Biochemist: The target is Rv2688c, the fluoroquinolones export ATP-binding protein of Mycobacterium tuberculosis: MTALNRAVASARVGTEVIRVRGLTFRYPKAAEPAVRGMEFTVGRGEIFGLLGPSGAGKSTTQKLLIGLLRDHGGQATVWDKEPAEWGPDYYERIGVSFELPNHYQKLTGYENLRFFASLYAGATADPMQLLAAVGLADDAHTLVGKYSKGMQMRLPFARSLINDPELLFLDEPTSGLDPVNARKIKDIIVDLKARGRTIFLTTHDMATADELCDRVAFVVDGRIVALDSPTELKIARSRRRVRVEYRGDGGGLETAEFGMDGLADDPAFHSVLRNHHVETIHSREASLDDVFVEVTGRQLT

The starting design is a 75-residue minibinder: HMSNEEVEKILFELGEEIKKEKKELKELLKKAKREGSEELLKEYEKNKKVVDKKRFYFMYAFFIFLERVEAEANQ

Predicted structure:
């Protein structure tokens, strides 16, 4: 197969792992739908994030894709099947990590992972290697009930990797972790993507989404209100201003701001450059937090 | 009605049952191959379907249980 033929074949192979079209869902007896017409896809090898406040529909959407909630409107498929159409093989191929730790407190970390590994039909990862990856190797034989809260928060992520899944569903994967342990989890997520795994995560943490996700969807009141890469979202909502720090006539540090558009013809900008010693020139770009507030009019909680 | 501790125990017992039945399946397949028995292979396939359904039910019930616990903690 020539290089061109391989490129064409690759482009025509189904690269979408998740497809959601007009997805709606209402909990029994709820006055309003929790999901109100979501539309998105997730590509193979992509880190895709749902980002928004509590109650926005992130968790509900994730549960529909995992197959824990049924009877939705619209379509939601994983590998071209509705989750409800999958048999036993679905949970062999996915990994799931919920936010709150739920492990057997009277078993060690090792015993917990070994117990869950025993439930899979296929090959499973070595529990010691999983514990080492999340920084728990030295505590493998300590009862989980004696783990600190931070140690217990890392076990759901380790458990989600037991079956070497092709697709991971991660709910707030770094919540409650100190920076060192959050870094370990983030590095594993990046490595999983580098190895071709697909990741669907939910978070309210804009910095985490900005760092990890290839694309993010802002979710409010059961709807996606913006969807793009973090970089494109920030550029589209940038103020397009330039900040100059320079030495004034007395030698003190002074600051001026200018519009980026038309900067070449801005006489005030040229005057600063011509008549003063410039220390710094910086463009001012929006944070992902700023973009969310602007697009939704809401604060994140 | 049933406490979270009670549900957790029932799920643990189901998991141990599944582990035992997986071991029995492996022994049945070994015997079928050793004897070249088509009848034992059919029995293996039948029993494998039952174990696969139990594994699916465990994973589904466990994830539902985790959701229940999370929902209660967030009230």
């Amino acid at each position: 197969m020539t290089a061109l033929n391989r490129a064409v074949a690759s482009a025509r192979v189904g690269t979408e792992v998740i497809r959601v079209r007009g997805l709606t869902f209402r909990y029994p007896k709820a006055a309003e739908p929790a999901v109100r017409g979501m539309e998105f896809t997730v590509g193979r090898g992509e880190i895709f994030g749902l980002l928004g406040p509590s109650g926005a529909g992130k968790s509900t959407t994730q549960k529909l894709l995992i197959g824990l909630l049924r009877d939705h409107g619209g379509q939601a498929t994983v590998w071209d099947k509705e989750p409800a159409e999958w048999g036993p093989d679905y949970y062999e191929r996915i990994g799931v990590s919920f936010e709150l730790p739920n492990h057997y407190q009277k078993l060690t970390g090792y015993e917990n992972l070994r117990f869950f590994a025993s439930l899979y039909a296929g090959a499973t990862a070595d529990p010691m290697q999983l514990l080492a990856a999340v920084g728990l190797a030295d505590d493998a034989h300590t009862l989980v009930g004696k783990y600190s809260k931070g140690m217990q928060m890392r076990l759901p992520f380790a458990r989600s990797l037991i079956n070497d899944p092709e697709l991971l569903f991660l709910d707030e994967p770094t919540s409650g972790l100190d920076p060192v342990n959050a870094r370990k989890i983030k590095d594993i997520i990046v490595d999983l993507k580098a190895r071709g795994r697909t990741i669907f995560l939910t978070t309210h943490d804009m910095a985490t989404a900005d760092e990890l996700c290839d694309r993010v969807a802002f979710v409010v009141d059961g709807r996606i209100v913006a969807l793009d890469s973090p970089t494109e979202l920030k550029i589209a909502r940038s103020r397009r201003r330039v900040r100059v720090e320079y030495r004034g006539d007395g030698g003190g540090l002074e600051t001026a701001e200018f519009g980026m558009d038309g900067l070449a013809d801005d006489p005030a900008f040229h005057s600063v450059l011509r008549n003063h010693h410039v220390e710094t020139i910086h463009s001012r770009e929006a944070s992902l937090d700023d973009v969310f507030v602007e697009v939704t009019g809401r604060q994140l909680t | 009605h049933m406490s979270n501790e009670e549900v957790e125990k029932i799920l643990f017992e189901l998991g141990e049952e599944i582990k035992k039945e997986k071991k029995e399946l492996k022994e049945l397949l070994k015997k079928a191959k050793r004897e070249g028995s088509e009848e034992l292979l059919k029995e293996y396939e039948k029993n494998k379907k039952v174990v696969d359904k139990k594994r699916f039910y465990f994973m589904y019930a466990f994830f539902i249980f985790l959701e229940r616990v999370e929902a209660e903690a967030n009230q």

Where do they meet?

Structural biologist: All structures here are computed, and every verdict on binding comes from those models rather than from measurement. The binder's first helix lies along the target's Tyr104, Phe115, Ser118 and Leu119. Its second helix sets Phe56, Phe58, Met59, Tyr60, Phe62 and Phe63 against a largely hydrophobic surface that includes the target's Leu68, Tyr91, Phe98, Phe116 and Leu119. Binder Arg55 and Glu67 form salt bridges with target Glu92 and Lys63, respectively.

Biochemist: The first step combines F56L and E70V. Would that hurt the binder's grip?

Structural biologist: Yes, predicted binding is far weaker. Leu56 keeps the phenylalanine's contacts with target Gly87, Pro88 and Tyr91, and Val70 removes a negative charge near target Glu99 and Asp171. However, binder Phe63 loses target Tyr91, and binder Ile64 loses target Leu68. Looser packing along the second helix may outweigh any electrostatic relief.

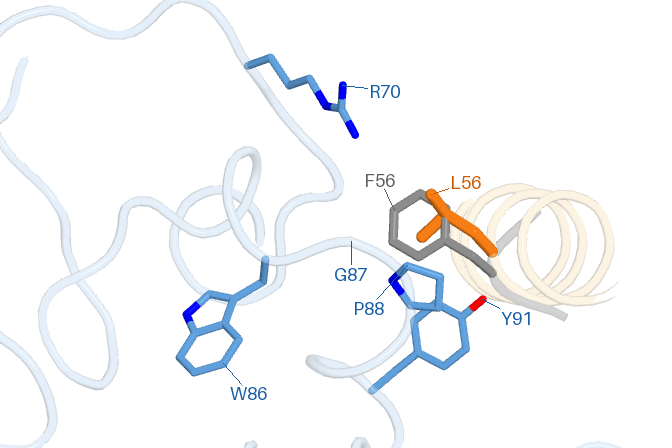
F56L near target Gly87, Pro88 and Tyr91, with the old side chain gray, the new one orange and target residues blue. Here and below, any dashes link polar atoms that lie close in one sampled model; the description keeps to bonds found in a majority of the models.

Biochemist: Do K22S and F56Y make a stronger binder than the starting design, or a weaker one?

Structural biologist: A stronger one, by prediction, so both carry forward. Tyr56 keeps an aromatic ring against target Gly87, Pro88 and Tyr91, while the short Ser22 gives up the lysine's hydrogen bonds to the target backbone at Ser118 and Tyr120. Binder Arg55 trades its salt bridge for a hydrogen bond to the target's Leu119 backbone and contact with Tyr120, and binder Met59 gains Leu119. That closer fit may explain the gain, though neither mutation can be credited alone.

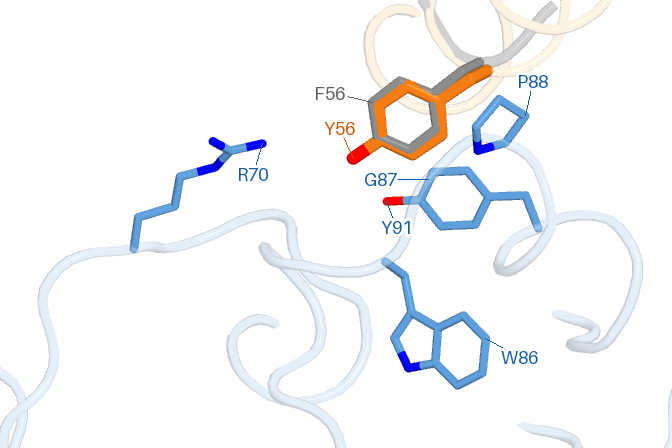
F56Y beside target Gly87, Pro88 and Tyr91.

Biochemist: A colleague thinks adding G15N and E16Q gives poorer binding than the best design so far. Is that true?

Structural biologist: The prediction agrees, by a wide margin. Gly15, in the first helix, only grazes target Phe115 and Leu119. Asn15 contacts both and hydrogen-bonds to Ser118 and the Phe115 backbone, while Gln16 leans on Phe115. But binder Phe58 loses that ring, and binder Phe12 loses its backbone hydrogen bond to target Tyr104. The new contacts seem to displace existing ones.

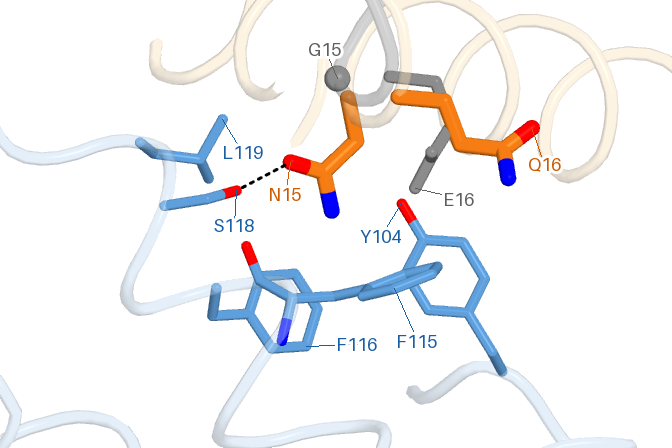
G15N and E16Q with target Tyr104, Phe115, Ser118 and Leu119.

Biochemist: With I18M and K19Y, does binding match, exceed or fall short of the best design so far?

Structural biologist: It is predicted to fall far short. Ile18 normally rests on target Leu119, and Lys19 on Ser118. A flexible methionine and a bulky tyrosine might fit this edge poorly, but the variant cannot be placed reliably, so there are no new contacts to interpret.

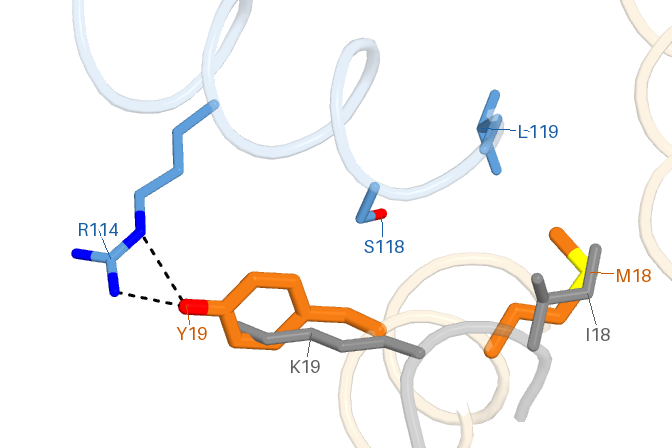
I18M and K19Y near target Arg114, Ser118 and Leu119.

Biochemist: Should D52I and F62L go into affinity maturation?

Structural biologist: No, they are expected to undermine binding severely. Asp52 touches target Pro88, and Phe62 lies against target Phe116 and Arg159. The binder now sits differently, and neither replacement holds a lasting contact. Both new side chains are hydrophobic, so that property alone seems insufficient.

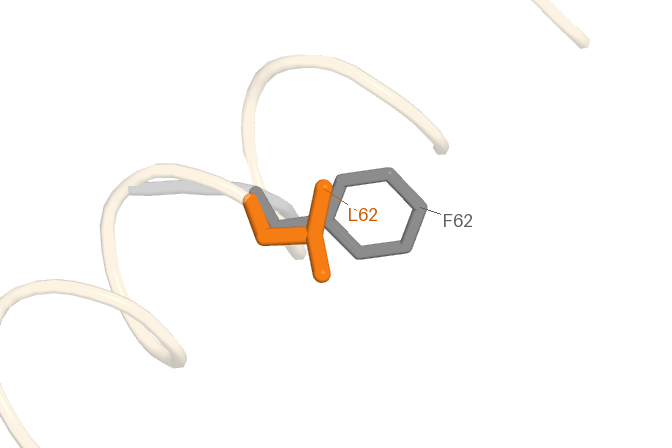
F62L, with the old binder laid onto the new pose and no target residue close enough to draw.

Biochemist: What is the impact of F62L with E70A?

Structural biologist: Computed binding strength drops sharply. Ala70 sheds the charge and still touches target Leu100. Leu62 keeps target Phe116 but misses Arg159, and the neighbouring binder Phe58 loses Phe116. An aromatic face can lie against an arginine's guanidinium group in a way leucine cannot, which may matter here.

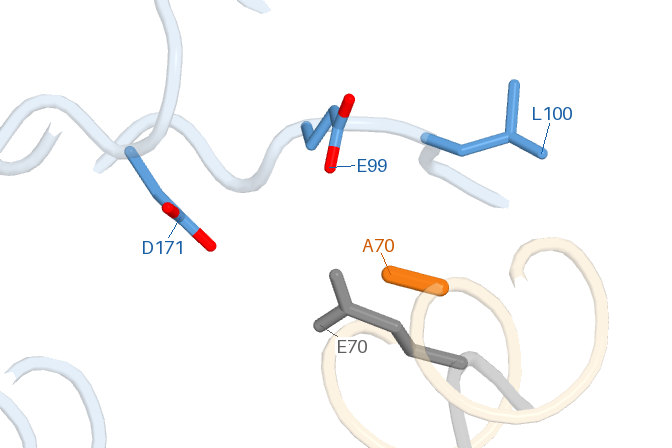
E70A near target Glu99, Leu100 and Asp171.

Biochemist: Would E16Y and F58Y weaken the grip?

Structural biologist: Yes, in the model they do. Tyr16 only brushes target Phe115, as the glutamate does. Tyr58 keeps target Phe116 and Leu119 and hydrogen-bonds to Tyr104, but loses Phe115, while binder Phe12 loses its own bond to Tyr104. The added hydroxyl may pull the ring out of a good hydrophobic fit.

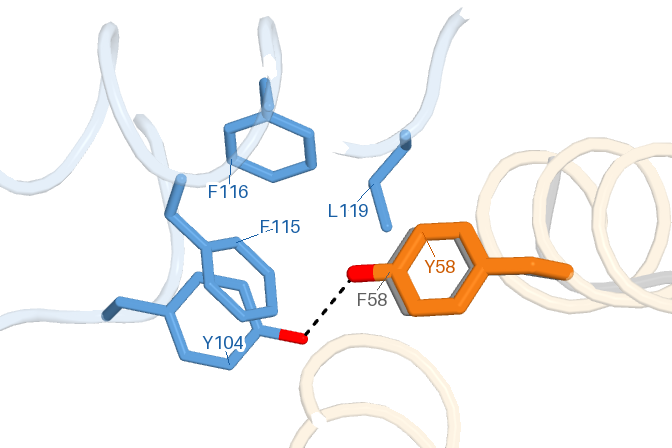
F58Y among target Tyr104, Phe115, Phe116 and Leu119.

Biochemist: Is the variant with G15R and M59V stronger or weaker?

Structural biologist: Much weaker, according to the prediction, and its placement is uncertain. Arginine puts a long, charged chain where glycine faces target Phe115 and Leu119. Valine is shorter and less suited to a helix than Met59, which reaches target Tyr91, Leu119 and Tyr120. Either could be responsible.

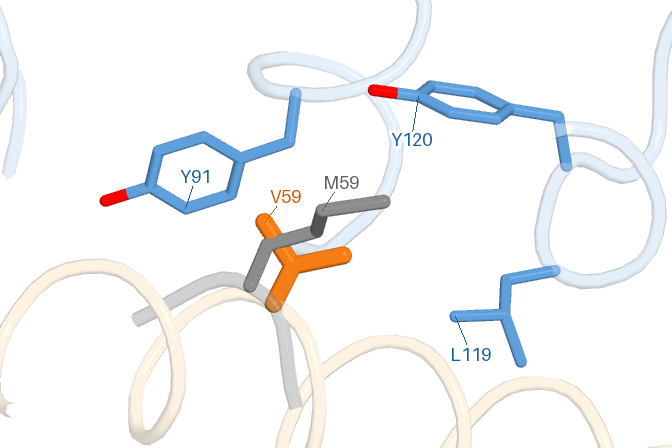
M59V near target Tyr91, Leu119 and Tyr120.

Biochemist: My colleague expects poorer binding from L11I with G15V. Do you agree?

Structural biologist: Yes, modelled binding is far poorer, with no dependable arrangement of the complex. Leu11 makes only glancing contact with target Tyr104 and Phe115. Both replacements branch close to the backbone, which could strain the first helix, and valine again adds bulk at position 15.

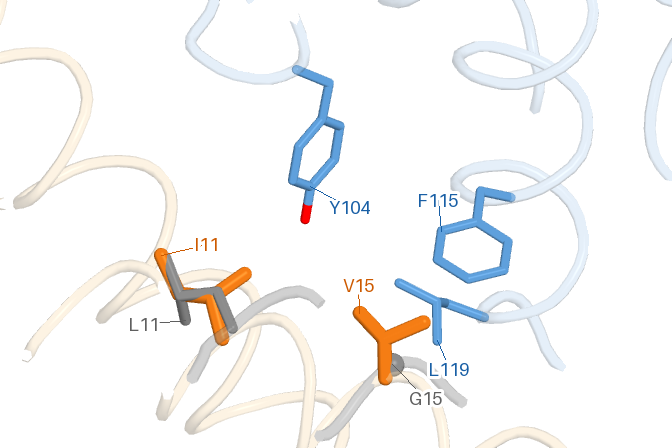
L11I and G15V near target Tyr104, Phe115 and Leu119.

Biochemist: Do K53D and F62L retain, exceed or fall short of the best design so far?

Structural biologist: They fall well short in predicted binding. Position 53 hardly reaches target Pro88 with either charge, while Leu62 again keeps Phe116 and loses Arg159. Leucine has now fared badly with three different partners, which points toward the missing ring as a common cause.

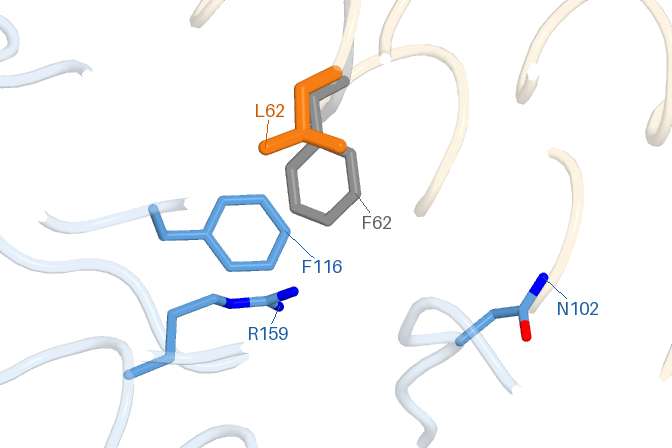
F62L with target Asn102, Phe116 and Arg159.

Biochemist: Do I18F and R55W belong in the maturation round?

Structural biologist: No, expected binding is far worse. Ile18 and Arg55 both lie against target Leu119, and the arginine also bonds to its backbone and touches Tyr120 and Ala121. With two large rings there, the binder shifts and neither keeps a stable contact. That corner may lack room for them.

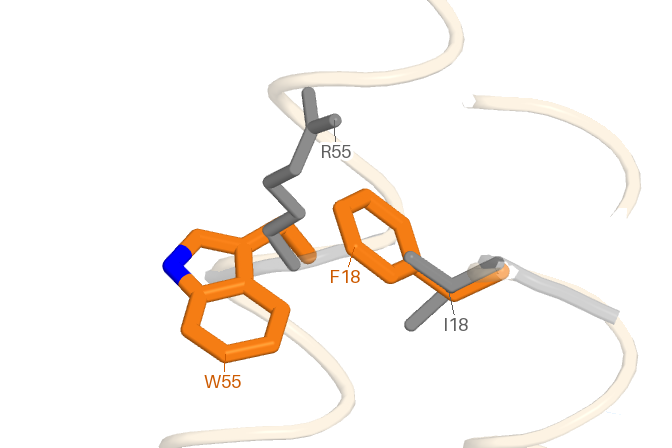
I18F and R55W, with the old binder laid onto the new pose and no target residue within drawing range.

Biochemist: How do F12L and R55K affect binding strength?

Structural biologist: The computed strength falls steeply, and the model settles on no trustworthy complex. Leucine removes the ring that meets target Tyr104 and Phe115. Lysine keeps the charge of Arg55 but lacks its flat, hydrogen-bonding guanidinium group. Even conservative mutations can discard useful shape, though I cannot separate these two.

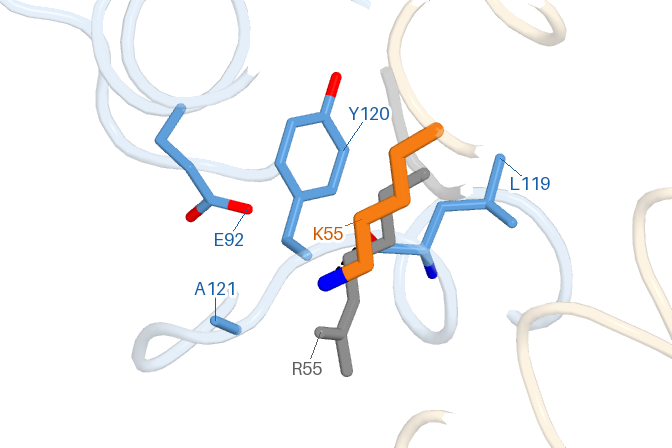
R55K near target Glu92, Leu119, Tyr120 and Ala121.

Biochemist: Would M59W and Y60H hurt the grip?

Structural biologist: No, they are predicted to improve it, and both join the best design so far. Trp59 keeps the methionine's contacts with target Tyr91, Leu119 and Tyr120, and extends to Phe116. His60 keeps the tyrosine's contact with target Leu68 and adds packing and a hydrogen bond with Tyr91. Fuller coverage of this aromatic patch probably helps, though the credit cannot be divided. Binder Phe12 loses its hydrogen bond to target Tyr104, so that bond appears dispensable.

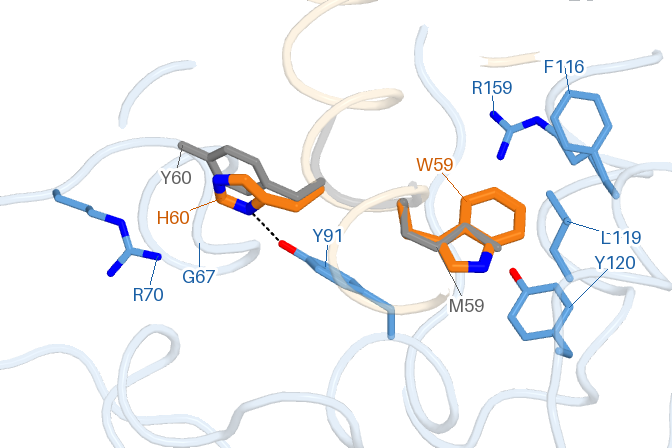
M59W and Y60H with target Tyr91, Phe116, Leu119 and Tyr120.

Biochemist: On that new background, do F62N and E70D give a stronger or weaker binder?

Structural biologist: A far weaker one, in the prediction. Small, polar Asn62 scarcely meets target Phe116 and loses Arg159. Asp70 gains a hydrogen bond to the target's Leu100 backbone but remains near the acidic Glu99 and Asp171. Binder His60 also loses its packing against target Tyr91. The new bond seems poor compensation for the lost packing.

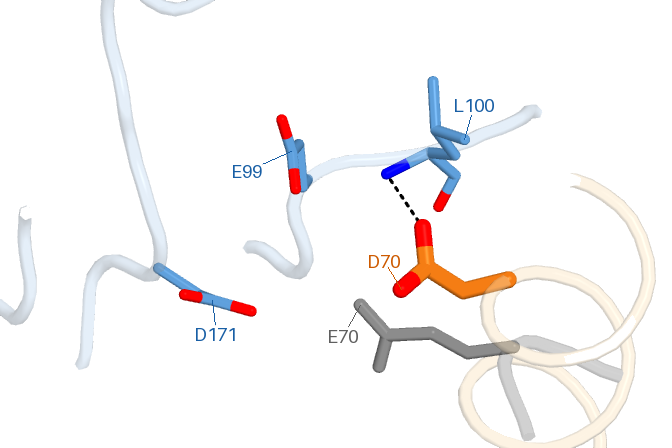
E70D beside target Glu99, Leu100 and Asp171.

Biochemist: Is my colleague right that I18H with F62N binds more poorly?

Structural biologist: Yes, much more poorly, as modelled. His18 exchanges contact with target Leu119 for a hydrogen bond to the Ser118 backbone. Asn62 bonds to target Tyr104 and touches Phe116, but misses Arg159. Binder Phe58 and Trp59 both lose target Phe116. Although binder Arg55 regains its salt bridge, polar gains again seem unable to replace hydrophobic packing.

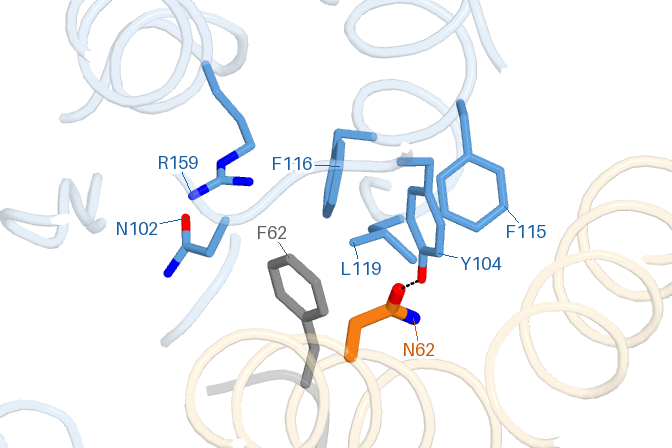
F62N with target Tyr104, Phe116 and Arg159.

Biochemist: How do K42R and F62H compare with the best design so far?

Structural biologist: They fall short in predicted binding. Position 42 has no persistent target contact either way, so His62 is the likelier cause. It keeps target Phe116 but loses Arg159. The loss is milder than in the leucine and asparagine variants, perhaps because a ring remains, although the accompanying mutations differ.

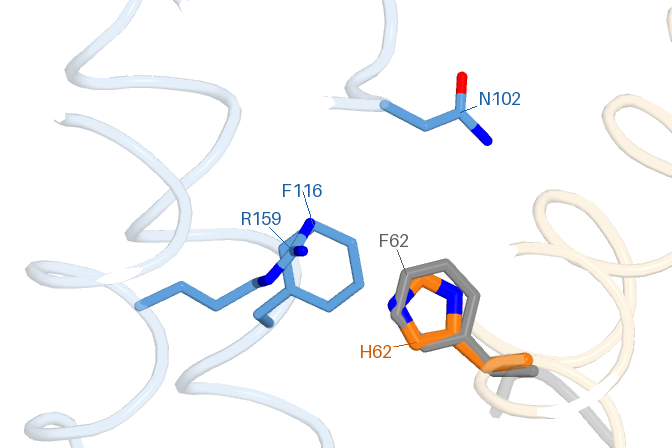
F62H near target Asn102, Phe116 and Arg159.

Biochemist: Should G15F and I64W go into affinity maturation?

Structural biologist: No, they are predicted to cost a great deal of binding. Phe15 contacts target Phe115 and Leu119, but binder Lys19 loses target Ser118, and binder Arg55 loses target Tyr120. Trp64 only skims target Leu68, where the isoleucine packs. Every replacement of Gly15 has fared badly, always with a partner mutation, suggesting that the first helix needs to lie close there.

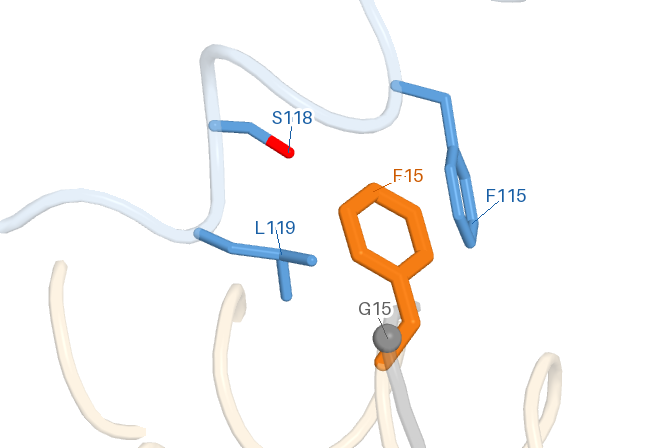
G15F against target Phe115, Ser118 and Leu119.

Biochemist: Which design is best overall?

Structural biologist: The one carrying K22S, F56Y, M59W and Y60H. Its interface is modelled with confidence, and its predicted binding is far better than the starting design's. Its sequence is: HMSNEEVEKILFELGEEIKKESKELKELLKKAKREGSEELLKEYEKNKKVVDKKRYYFWHAFFIFLERVEAEANQ

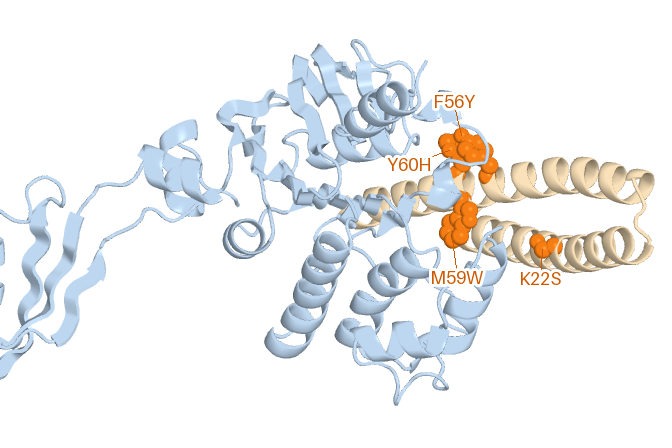
The final complex, with the target pale blue, the binder pale orange and side chains that differ from the start as orange spheres.

Biochemist: So what does this target want from a binder?

Structural biologist: The predictions favor an aromatic face on the binder's second helix. The best-supported choice is Phe62, spanning target Phe116 and Arg159. Beside it, they favor Phe58 on target Phe115, Phe116 and Leu119, Tyr56 over target Pro88, and Trp59 with His60 around target Tyr91. Binder Arg55 supplies a hydrogen bond to the target's Leu119 backbone. Binder Phe63, Leu66 and Glu67 extend the interface, though none is varied here.

On the first helix, they favor aromatic Phe12, aliphatic Ile18 and the tiny Gly15, with a short serine at 22. They argue against bulk at 15, smaller or more polar side chains at 62, and hydrogen bonds gained at the expense of packing. Binder Glu70 still sits near like charges, but no variant shows that changing it helps. Because all mutations come in pairs, these preferences for individual positions remain inferences.